# Reshaping an antibody against a Rieske domain

The target was a Rieske domain-containing protein, from a family known for carrying an iron-sulfur cluster. The binding site spanned several strands and their neighboring loops, and the binder was an antibody Fv. All structures and outcomes here were computed, so read each effect on binding as a prediction and not a measurement.

Target sequence: MWVKVLDSAPKEGTMVKVTADDKNLFVTMNNGTLYAAENRCPHEDIELTLGCLKGNRVKCSLHGYSFDLVTGDSSEEDVDNMLTYPVKQENNEIYIEV

Starting antibody: VH: EVQLVESGGGLIQPGGSLRLSCVVSGFIFSKYALSWIRQAPGKGLEWVSVISFVDLTYYADSVKGRFTISRDSSQNTLYLQMNSLRAEDTAVYYCARVYNRFDAWGQGTLVTVSS VL: DIQMTQSPSPLSASVGDRVTITCQASQDVDDLVNWYQQKPGKAPKLLIHDADKLHAGVPSRFSGSGSGTDFTFTISSLQPEDIATYYCQQNFGPPLTFGGGTKVEIK

Structure prediction before any mutation:
């Protein structure tokens, strides 16, 4: 099910906290591509939007572990991957499939 | 021991179709992103496609619309369906895990696209 | 797409020599560069990830450094088993791209 989460795309290189189907998520525009993921660091449950982007990775503010925006892959073998979601833009509006 | 084994390569004419398989063992299949990377004879490496652990898929522009990556977790098998093959698709095709640092690779399967 | 330019290619050296390979990215890629070894007829193996982090089981004679656009891979004392082609690869963003490779040969 596609849920509208934003009226327009985030600015390039920013993460915007959103809610879809009671899930705490974020949307980001990175190198012209939209990504969406769960706004939770798998290691410590801190919100990823409190961290920063490093290339196509989001870096958690607490321990500096990073997660790939394409695949969710963790930088650490013993840390769970970040959940990623399909995201699209239609008529300027942003939708996530939950 | 982590292992990835590709199969399904062969000789095919331009415009043809071929399905590659990669059987994996030694790790939990559903926990990892898996990629196809190819290498034309005597040339360098080119990333082709990835499927994430939640089944999101991404493709290099050169193969979009022609290639489809998929997997069957019950068989520990990654697939690459290749349609509308062209001469420039001739390569050894490797499967590999962990998208951002490809830490385990198969030995590859050769695809030759020639008249 | 981010272009990765390797040099030298090819490279000839003697056993025991210090070997240095460079890789230049077409844009700032932070420290998000990996290095792979590929022996003839074999699949690549990961040696270095994220510019300077040695992958598990890789001998300590291999090292990497750099950030931004300029990256260096070093073999401190070349061994006969190190004859291979070496590739850099950026993991900053899709599509993931590789350098053209540096074939290391014995003089």
């Amino acid at each position: 099910m596609w849920v509208k989460v934003l009226d327009s795309a985030p600015k390039e290189g920013t993460m915007v906290k959103v809610t879809a189907d009671d899930k705490n998520l974020f949307v980001t525009m990175n190198n012209g591509t939209l990504y969406a993921a769960e706004n939770r660091c798998p290691h410590e449950d801190i919100e990823l939007t409190l961290g920063c982007l490093k290339g196509n990775r989001v870096k958690c503010s607490l321990h500096g572990y990073s997660f790939d925006l394409v695949t969710g892959d963790s930088s650490e073998e013993d840390v769970d991957n970040m959940l990623t979601y399909p995201v699209k833009q239609e008529n300027n509006e942003i939708y996530i499939e939950v | 021991e982590v292992q990835l084994v590709e199969s399904g390569g062969g000789l095919i004419q331009p415009g043809g179709s071929l399905r590659l398989s990669c059987v994996v063992s030694g790790f939990i299949f559903s926990k990892y992103a898996l990629s196809w990377i190819r290498q034309a004879p005597g040339k360098g490496l080119e990333w082709v496609s990835v499927i994430s652990f939640v089944d999101l898929t991404y493709y290099a522009d050169s193969v979009k619309g022609r290639f489809t990556i998929s997997r069957d977790s019950s068989q520990n098998t990654l697939y690459l369906q290749m349609n509308s093959l062209r001469a420039e698709d001739t390569a050894v095709y490797y499967c590999a895990r962990v998208y951002n640092r490809f830490d385990a690779w198969g030995q590859g399967t050769l695809v030759t696209v020639s008249s | 797409d981010i272009q990765m330019t390797q040099s030298p290619s090819p490279l000839s050296a003697s056993v025991g020599d210090r070997v240095t390979i460079t890789c230049q990215a077409s844009q700032d890629v932070d420290d998000l560069v990996n290095w792979y070894q590929q022996k003839p007829g074999k699949a690549p193996k990961l040696l270095i990830h994220d510019a300077d982090k040695l992958h598990a089981g890789v001998p300590s004679r291999f090292s990497g450094s750099g950030s931004g656009t300029d990256f260096t891979f070093t073999i401190s004392s070349l061994q006969p088993e190190d004859i291979a082609t070496y590739y850099c690869q950026q993991n900053f963003g899709p599509p993931l791209t590789f350098g053209g490779g540096t074939k290391v040969e014995i003089k």

Numbering runs sequentially along each chain. At the start, the heavy-chain loops lay against target V70, T71 and the stretch from N81 to P86, while the light-chain loops met target K54 through R57. A script chose the substitutions and applied them to the running best, initially the starting antibody.

## 1. Heavy-chain F53D and V98Y

With heavy-chain F53D and V98Y, predicted affinity fell sharply. F53, in CDR-H2, had rested against target N81, M82 and L83, while V98 in CDR-H3 only grazed target D73. The variant could not be placed reliably on the target. Putting a charge beside a partly hydrophobic patch may have hurt, but so may the bulkier tyrosine.

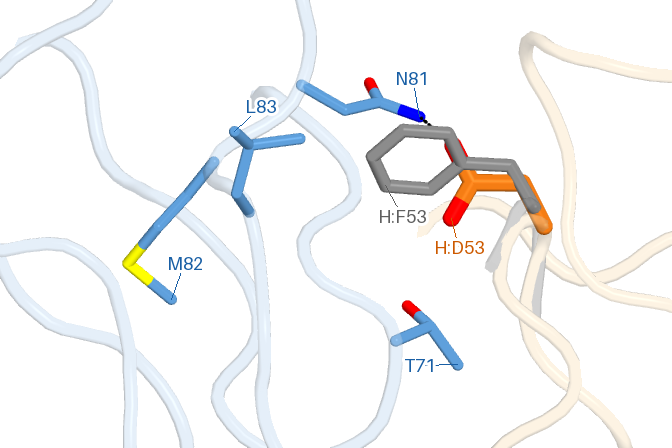
Heavy-chain F53D near target T71, N81, M82 and L83, with the old side chain gray, the new one orange and target residues blue. Each close-up shows one of several predicted models, with close polar atoms joined by dashes; the text goes by what most predictions agree on, which may be fewer bonds.

## 2. Heavy-chain S52G and light-chain L32F

The design combining heavy-chain S52G and light-chain L32F came out behind in the prediction. The phenylalanine kept leucine's contact with target K54 and also reached R57. Glycine, however, gave up serine's contact with target T71, and nearby heavy-chain F53 and L56 lost some of their packing. A loosened CDR-H2 is a plausible cause, though neither substitution was tested alone.

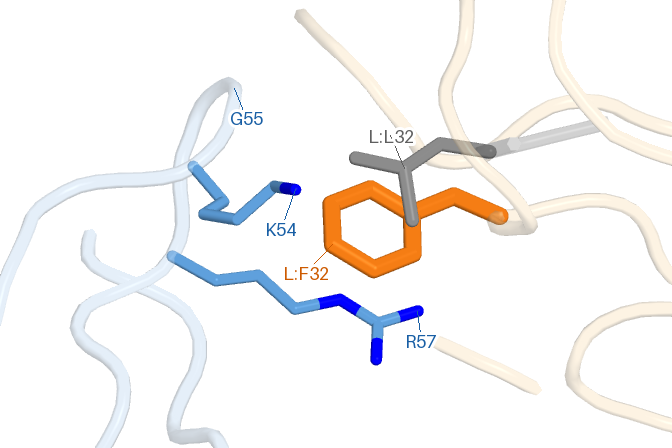
Light-chain L32F beside target K54, G55 and R57.

## 3. Heavy-chain F53A

Heavy-chain F53A lowered computed binding. Alanine made no lasting contact where the ring had covered target N81, M82 and L83, and the salt bridge from light-chain D50 to target R57 also disappeared. This single substitution suggested that filling the patch mattered.

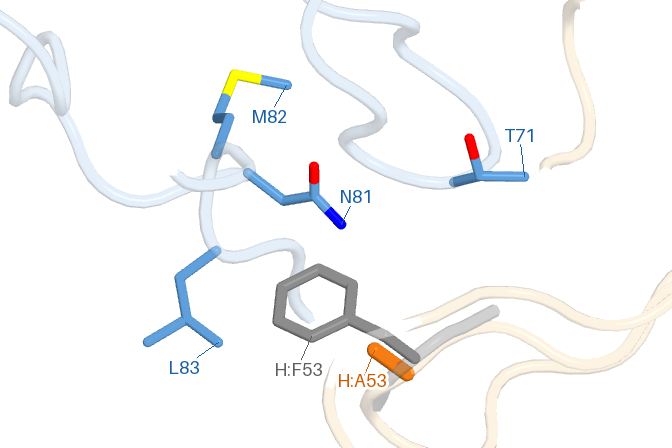
Heavy-chain F53A near target T71, N81, M82 and L83.

## 4. Heavy-chain V98E and D103L

Heavy-chain V98E and D103L left predicted affinity about level. Glutamate merely brushed target D73, as valine had, and neither residue at position 103 engaged the target. Target R57 traded its salt bridge with light-chain D50 for a hydrogen bond with heavy-chain N100. Both substituted positions seemed peripheral, and the running best stayed.

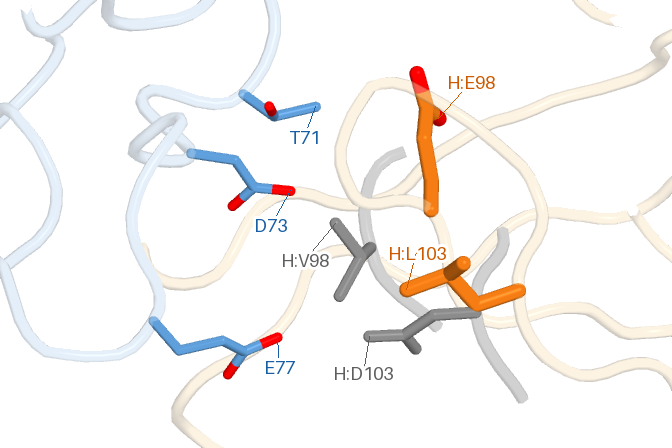
Heavy-chain V98E and D103L, with target T71, D73 and E77.

## 5. Heavy-chain Y99L and N100R

Heavy-chain Y99L with N100R was far inferior by the score. Y99 had lain against target D68, V70 and T71, whereas leucine only skimmed D73 and N81. Arginine, replacing a lightly engaged asparagine, reached target D73, S74 and E77. The antibody shifted, gaining salt bridges elsewhere but losing CDR-H2 contacts with target T71, M82 and T84. The new contacts apparently did not repay the disruption, whichever substitution caused it.

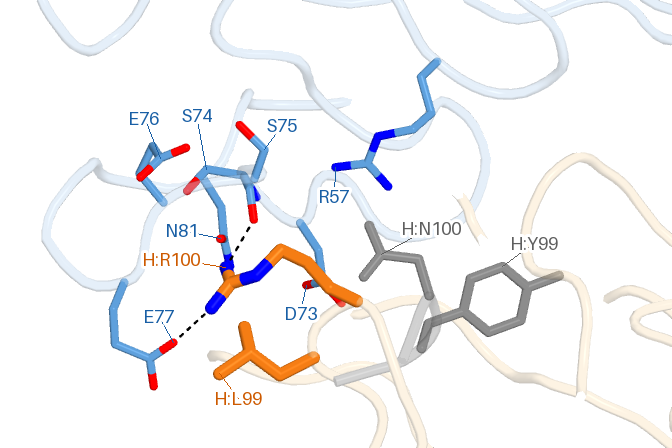
Heavy-chain N100R and Y99L, with target R57, D73 through E77, and N81.

## 6. Heavy-chain F53E and light-chain P94L

Computed binding went down with heavy-chain F53E and light-chain P94L. Glutamate hydrogen-bonded to target N81 but left M82 and L83 uncovered. In CDR-L3, proline's packing against target N56 and V70 gave way to glancing leucine contacts. Either loss could have contributed.

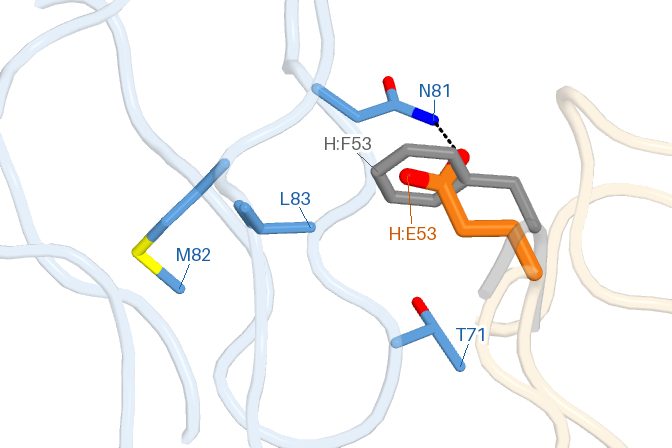
Heavy-chain F53E beside target T71, N81, M82 and L83.

## 7. Heavy-chain Y58W

Heavy-chain Y58W raised predicted affinity and became the running best. Tyrosine at this CDR-H2 position had packed against target V70 alone. Tryptophan kept that contact and extended to T33 and Y35 on a target strand. Its broader ring probably buried surface that tyrosine could not reach.

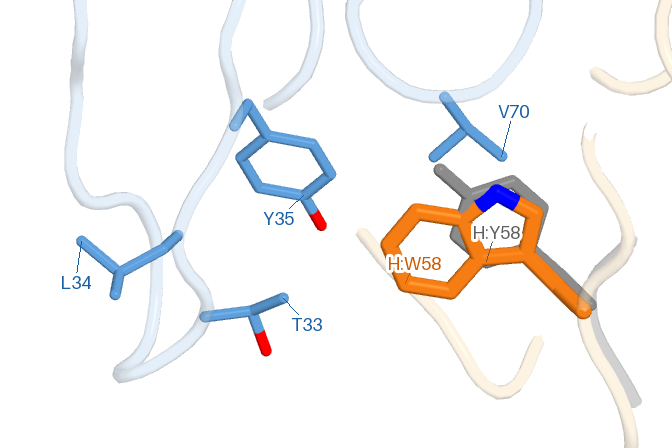
Heavy-chain Y58W beside target T33, L34, Y35 and V70.

## 8. Heavy-chain N100D

Heavy-chain N100D came out behind the running best in the prediction. Asparagine had only grazed target R57 and D68. Aspartate formed a salt bridge with R57 and a backbone hydrogen bond to target D73, but it also sat close to the negatively charged D68. Repulsion, along with the cost of shedding water from a charged group, may have outweighed those gains.

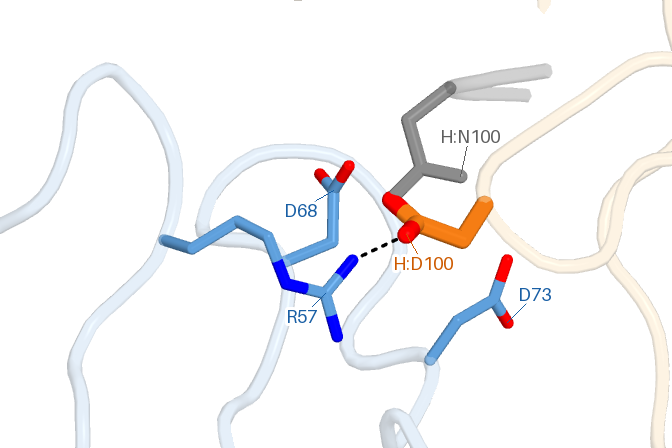
Heavy-chain N100D near target R57, D68 and D73.

## 9. Heavy-chain F53R

Predicted affinity fell with heavy-chain F53R. Arginine formed a salt bridge with target D73 and a hydrogen bond to the T71 backbone, but it abandoned M82 and L83. Heavy-chain K31 also lost its backbone bond to target N81, and S52 its contact with T71. A long, flexible side chain seemed a poor stand-in for the flat ring.

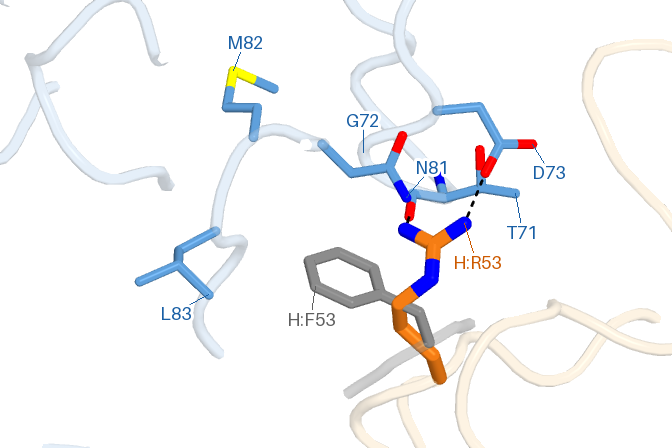
Heavy-chain F53R with target T71, G72, D73, N81, M82 and L83.

## 10. Heavy-chain K31S and S52W

Heavy-chain K31S and S52W sent computed binding steeply down. K31, in CDR-H1, had hydrogen-bonded to the backbone of target E77 and, through its own backbone, to N81. S52 had fitted against target T71. No trustworthy binding arrangement emerged for the variant. Tryptophan may have been too large for serine's space, although losing the lysine could also have mattered.

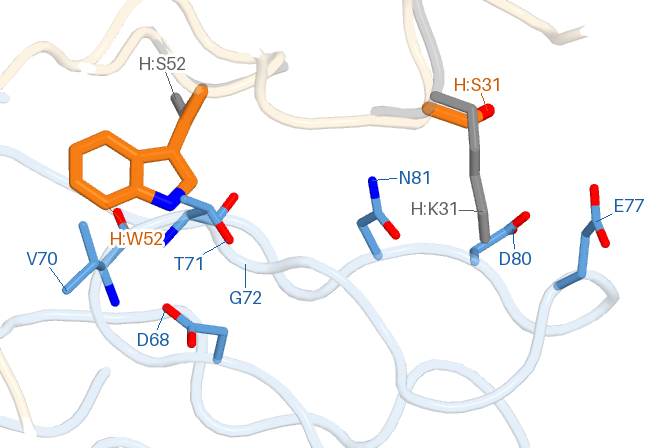
Heavy-chain S52W and K31S laid onto the earlier design's pose, with target D68, V70, T71, G72, E77, D80 and N81.

## 11. Heavy-chain Y32D and light-chain F92Y

The pairing of heavy-chain Y32D and light-chain F92Y was inferior by the score. Tyrosine at 92 preserved the packing on target G55 and the backbone bond with N56. Position 32 remained marginal, but now placed an acid near target D73. Heavy-chain W58 also lost its reach to target T33 and Y35. Either effect might explain the decline, and neither could be pinned on one substitution as the cause.

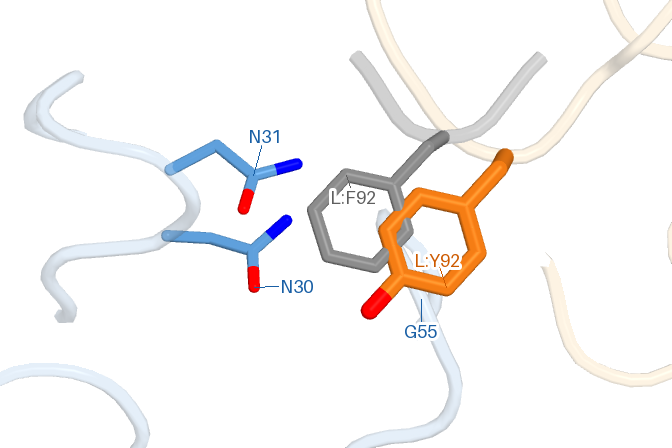
Light-chain F92Y near target N30, N31 and G55.

## 12. Light-chain Q27Y and N91W

Light-chain Q27Y and N91W made little difference to predicted affinity, so the running best held. Position 27 lost a faint contact with target N31. Position 91 swapped a hydrogen bond to target R57 for one to D68, which may have been a roughly even exchange.

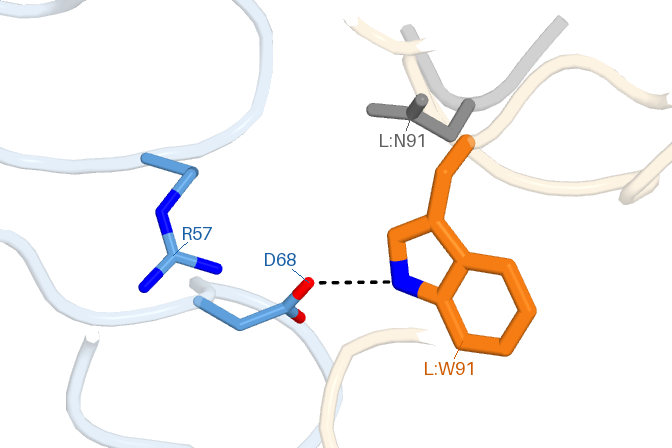
Light-chain N91W beside target R57 and D68.

## 13. Light-chain P94N

Light-chain P94N came out ahead in the prediction and joined Y58W in the running best. Proline had packed against target V70, while asparagine only brushed Y35, N56 and V70, so its own contacts did not explain the gain. Heavy-chain W58, however, acquired a hydrogen bond to the V70 backbone. Replacing proline with this small polar residue may have let the tryptophan settle better.

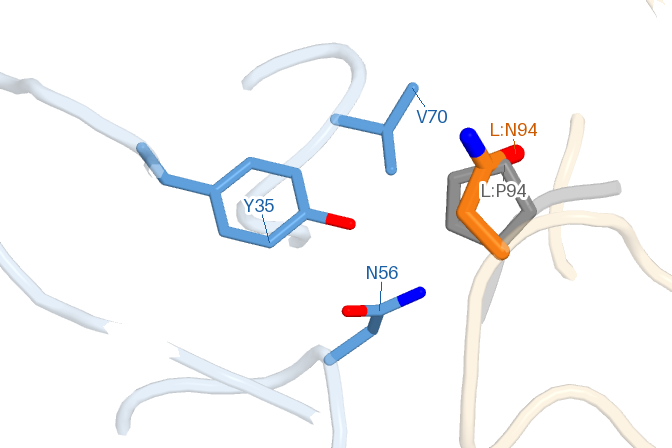
Light-chain P94N near target Y35, N56 and V70.

## 14. Heavy-chain F53H

Computed binding was essentially unchanged by heavy-chain F53H, which was not carried forward. Histidine gave up target M82 and L83, but packed against G72 and N81 and hydrogen-bonded to the T71 backbone. Arginine had made a similar bond and fared worse, so histidine's compact, flat ring may have been what let it match phenylalanine.

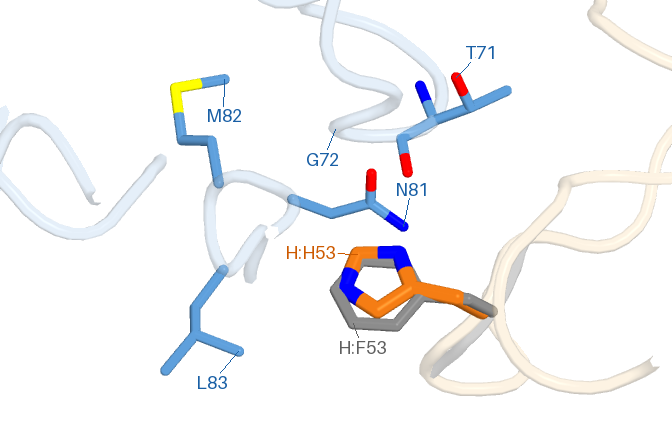
Heavy-chain F53H with target T71, G72, N81, M82 and L83.

## 15. Heavy-chain V54N and light-chain G93A

Predicted affinity rose with heavy-chain V54N and light-chain G93A, and both entered the running best. Valine had hardly reached target L83 and T84. Asparagine packed against L83 and hydrogen-bonded to both the side chain and backbone of T84. Alanine added packing on target N31, where glycine had only skimmed N30 and N56.

Heavy-chain Y99 also moved from target V70 and T71 toward D73, bonding to the backbones of S74 and E76, while light-chain D50 lost its salt bridge with target R57. The gain could not be assigned to either substitution alone.

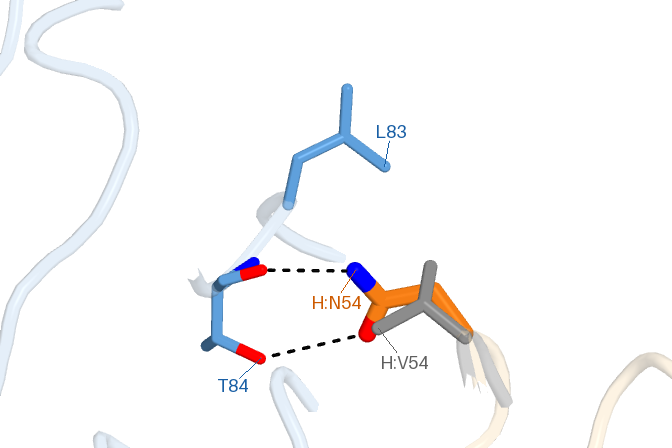
Heavy-chain V54N beside target L83 and T84.

## 16. Heavy-chain N54F

Heavy-chain N54F brought computed binding down. Phenylalanine still touched target L83 but could not reproduce asparagine's hydrogen bonds to T84. Heavy-chain Y99 and N100 lost contacts too, although K31 gained some. The result supported the idea that polar pairing suited this position better than hydrophobic bulk.

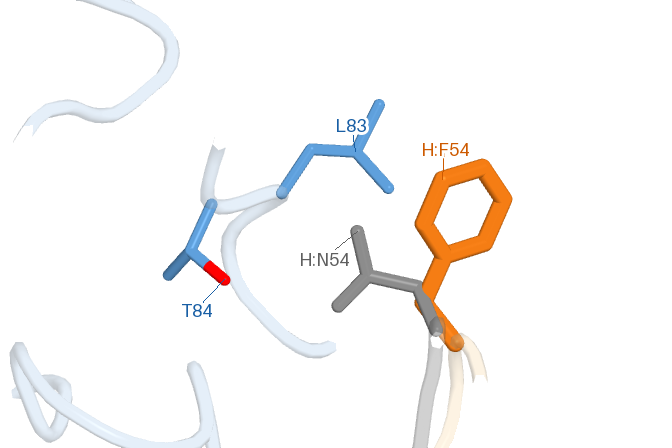
Heavy-chain N54F beside target L83 and T84.

## The resulting antibody

The best overall was design 15, carrying heavy-chain V54N and Y58W with light-chain G93A and P94N. It was far ahead of the start in the prediction, and its interface was modeled with confidence.

Final antibody: VH: EVQLVESGGGLIQPGGSLRLSCVVSGFIFSKYALSWIRQAPGKGLEWVSVISFNDLTWYADSVKGRFTISRDSSQNTLYLQMNSLRAEDTAVYYCARVYNRFDAWGQGTLVTVSS VL: DIQMTQSPSPLSASVGDRVTITCQASQDVDDLVNWYQQKPGKAPKLLIHDADKLHAGVPSRFSGSGSGTDFTFTISSLQPEDIATYYCQQNFANPLTFGGGTKVEIK

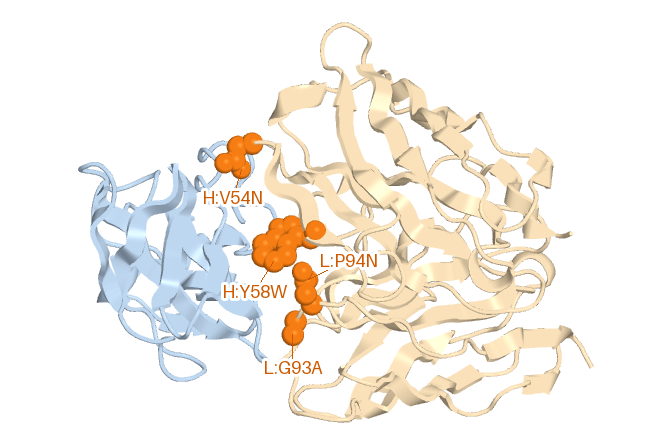
The whole final complex, with the target pale blue, the binder pale orange and side chains that differ from the start as orange spheres.

## What the predictions favor

Much of the modeled interface rested on heavy-chain CDR-H2. The predictions favored a flat ring at position 53 beside target N81, either phenylalanine or histidine, and a hydrogen-bonding asparagine at 54 for target T84. At 58 they favored tryptophan, spanning target T33, Y35 and V70. Heavy-chain L56 covered target T84 through P86, and A33 and S52 fitted against T71. Designs replacing S52, K31 or Y99 all fell behind, though only in paired substitutions, so keeping them is the cautious choice.

On the light chain, D30, D31 and L32 held target K54, with D31 supplying a salt bridge, and F92 lay against target G55 and N56. Asparagine was favored over proline at 94, and alanine at 93 accompanied a predicted gain.

The predictions argued against shrinking or charging heavy-chain position 53, putting phenylalanine at 54, or placing an acid at 100 beside target D68. New salt bridges did not rescue designs that lost packing or brought like charges together.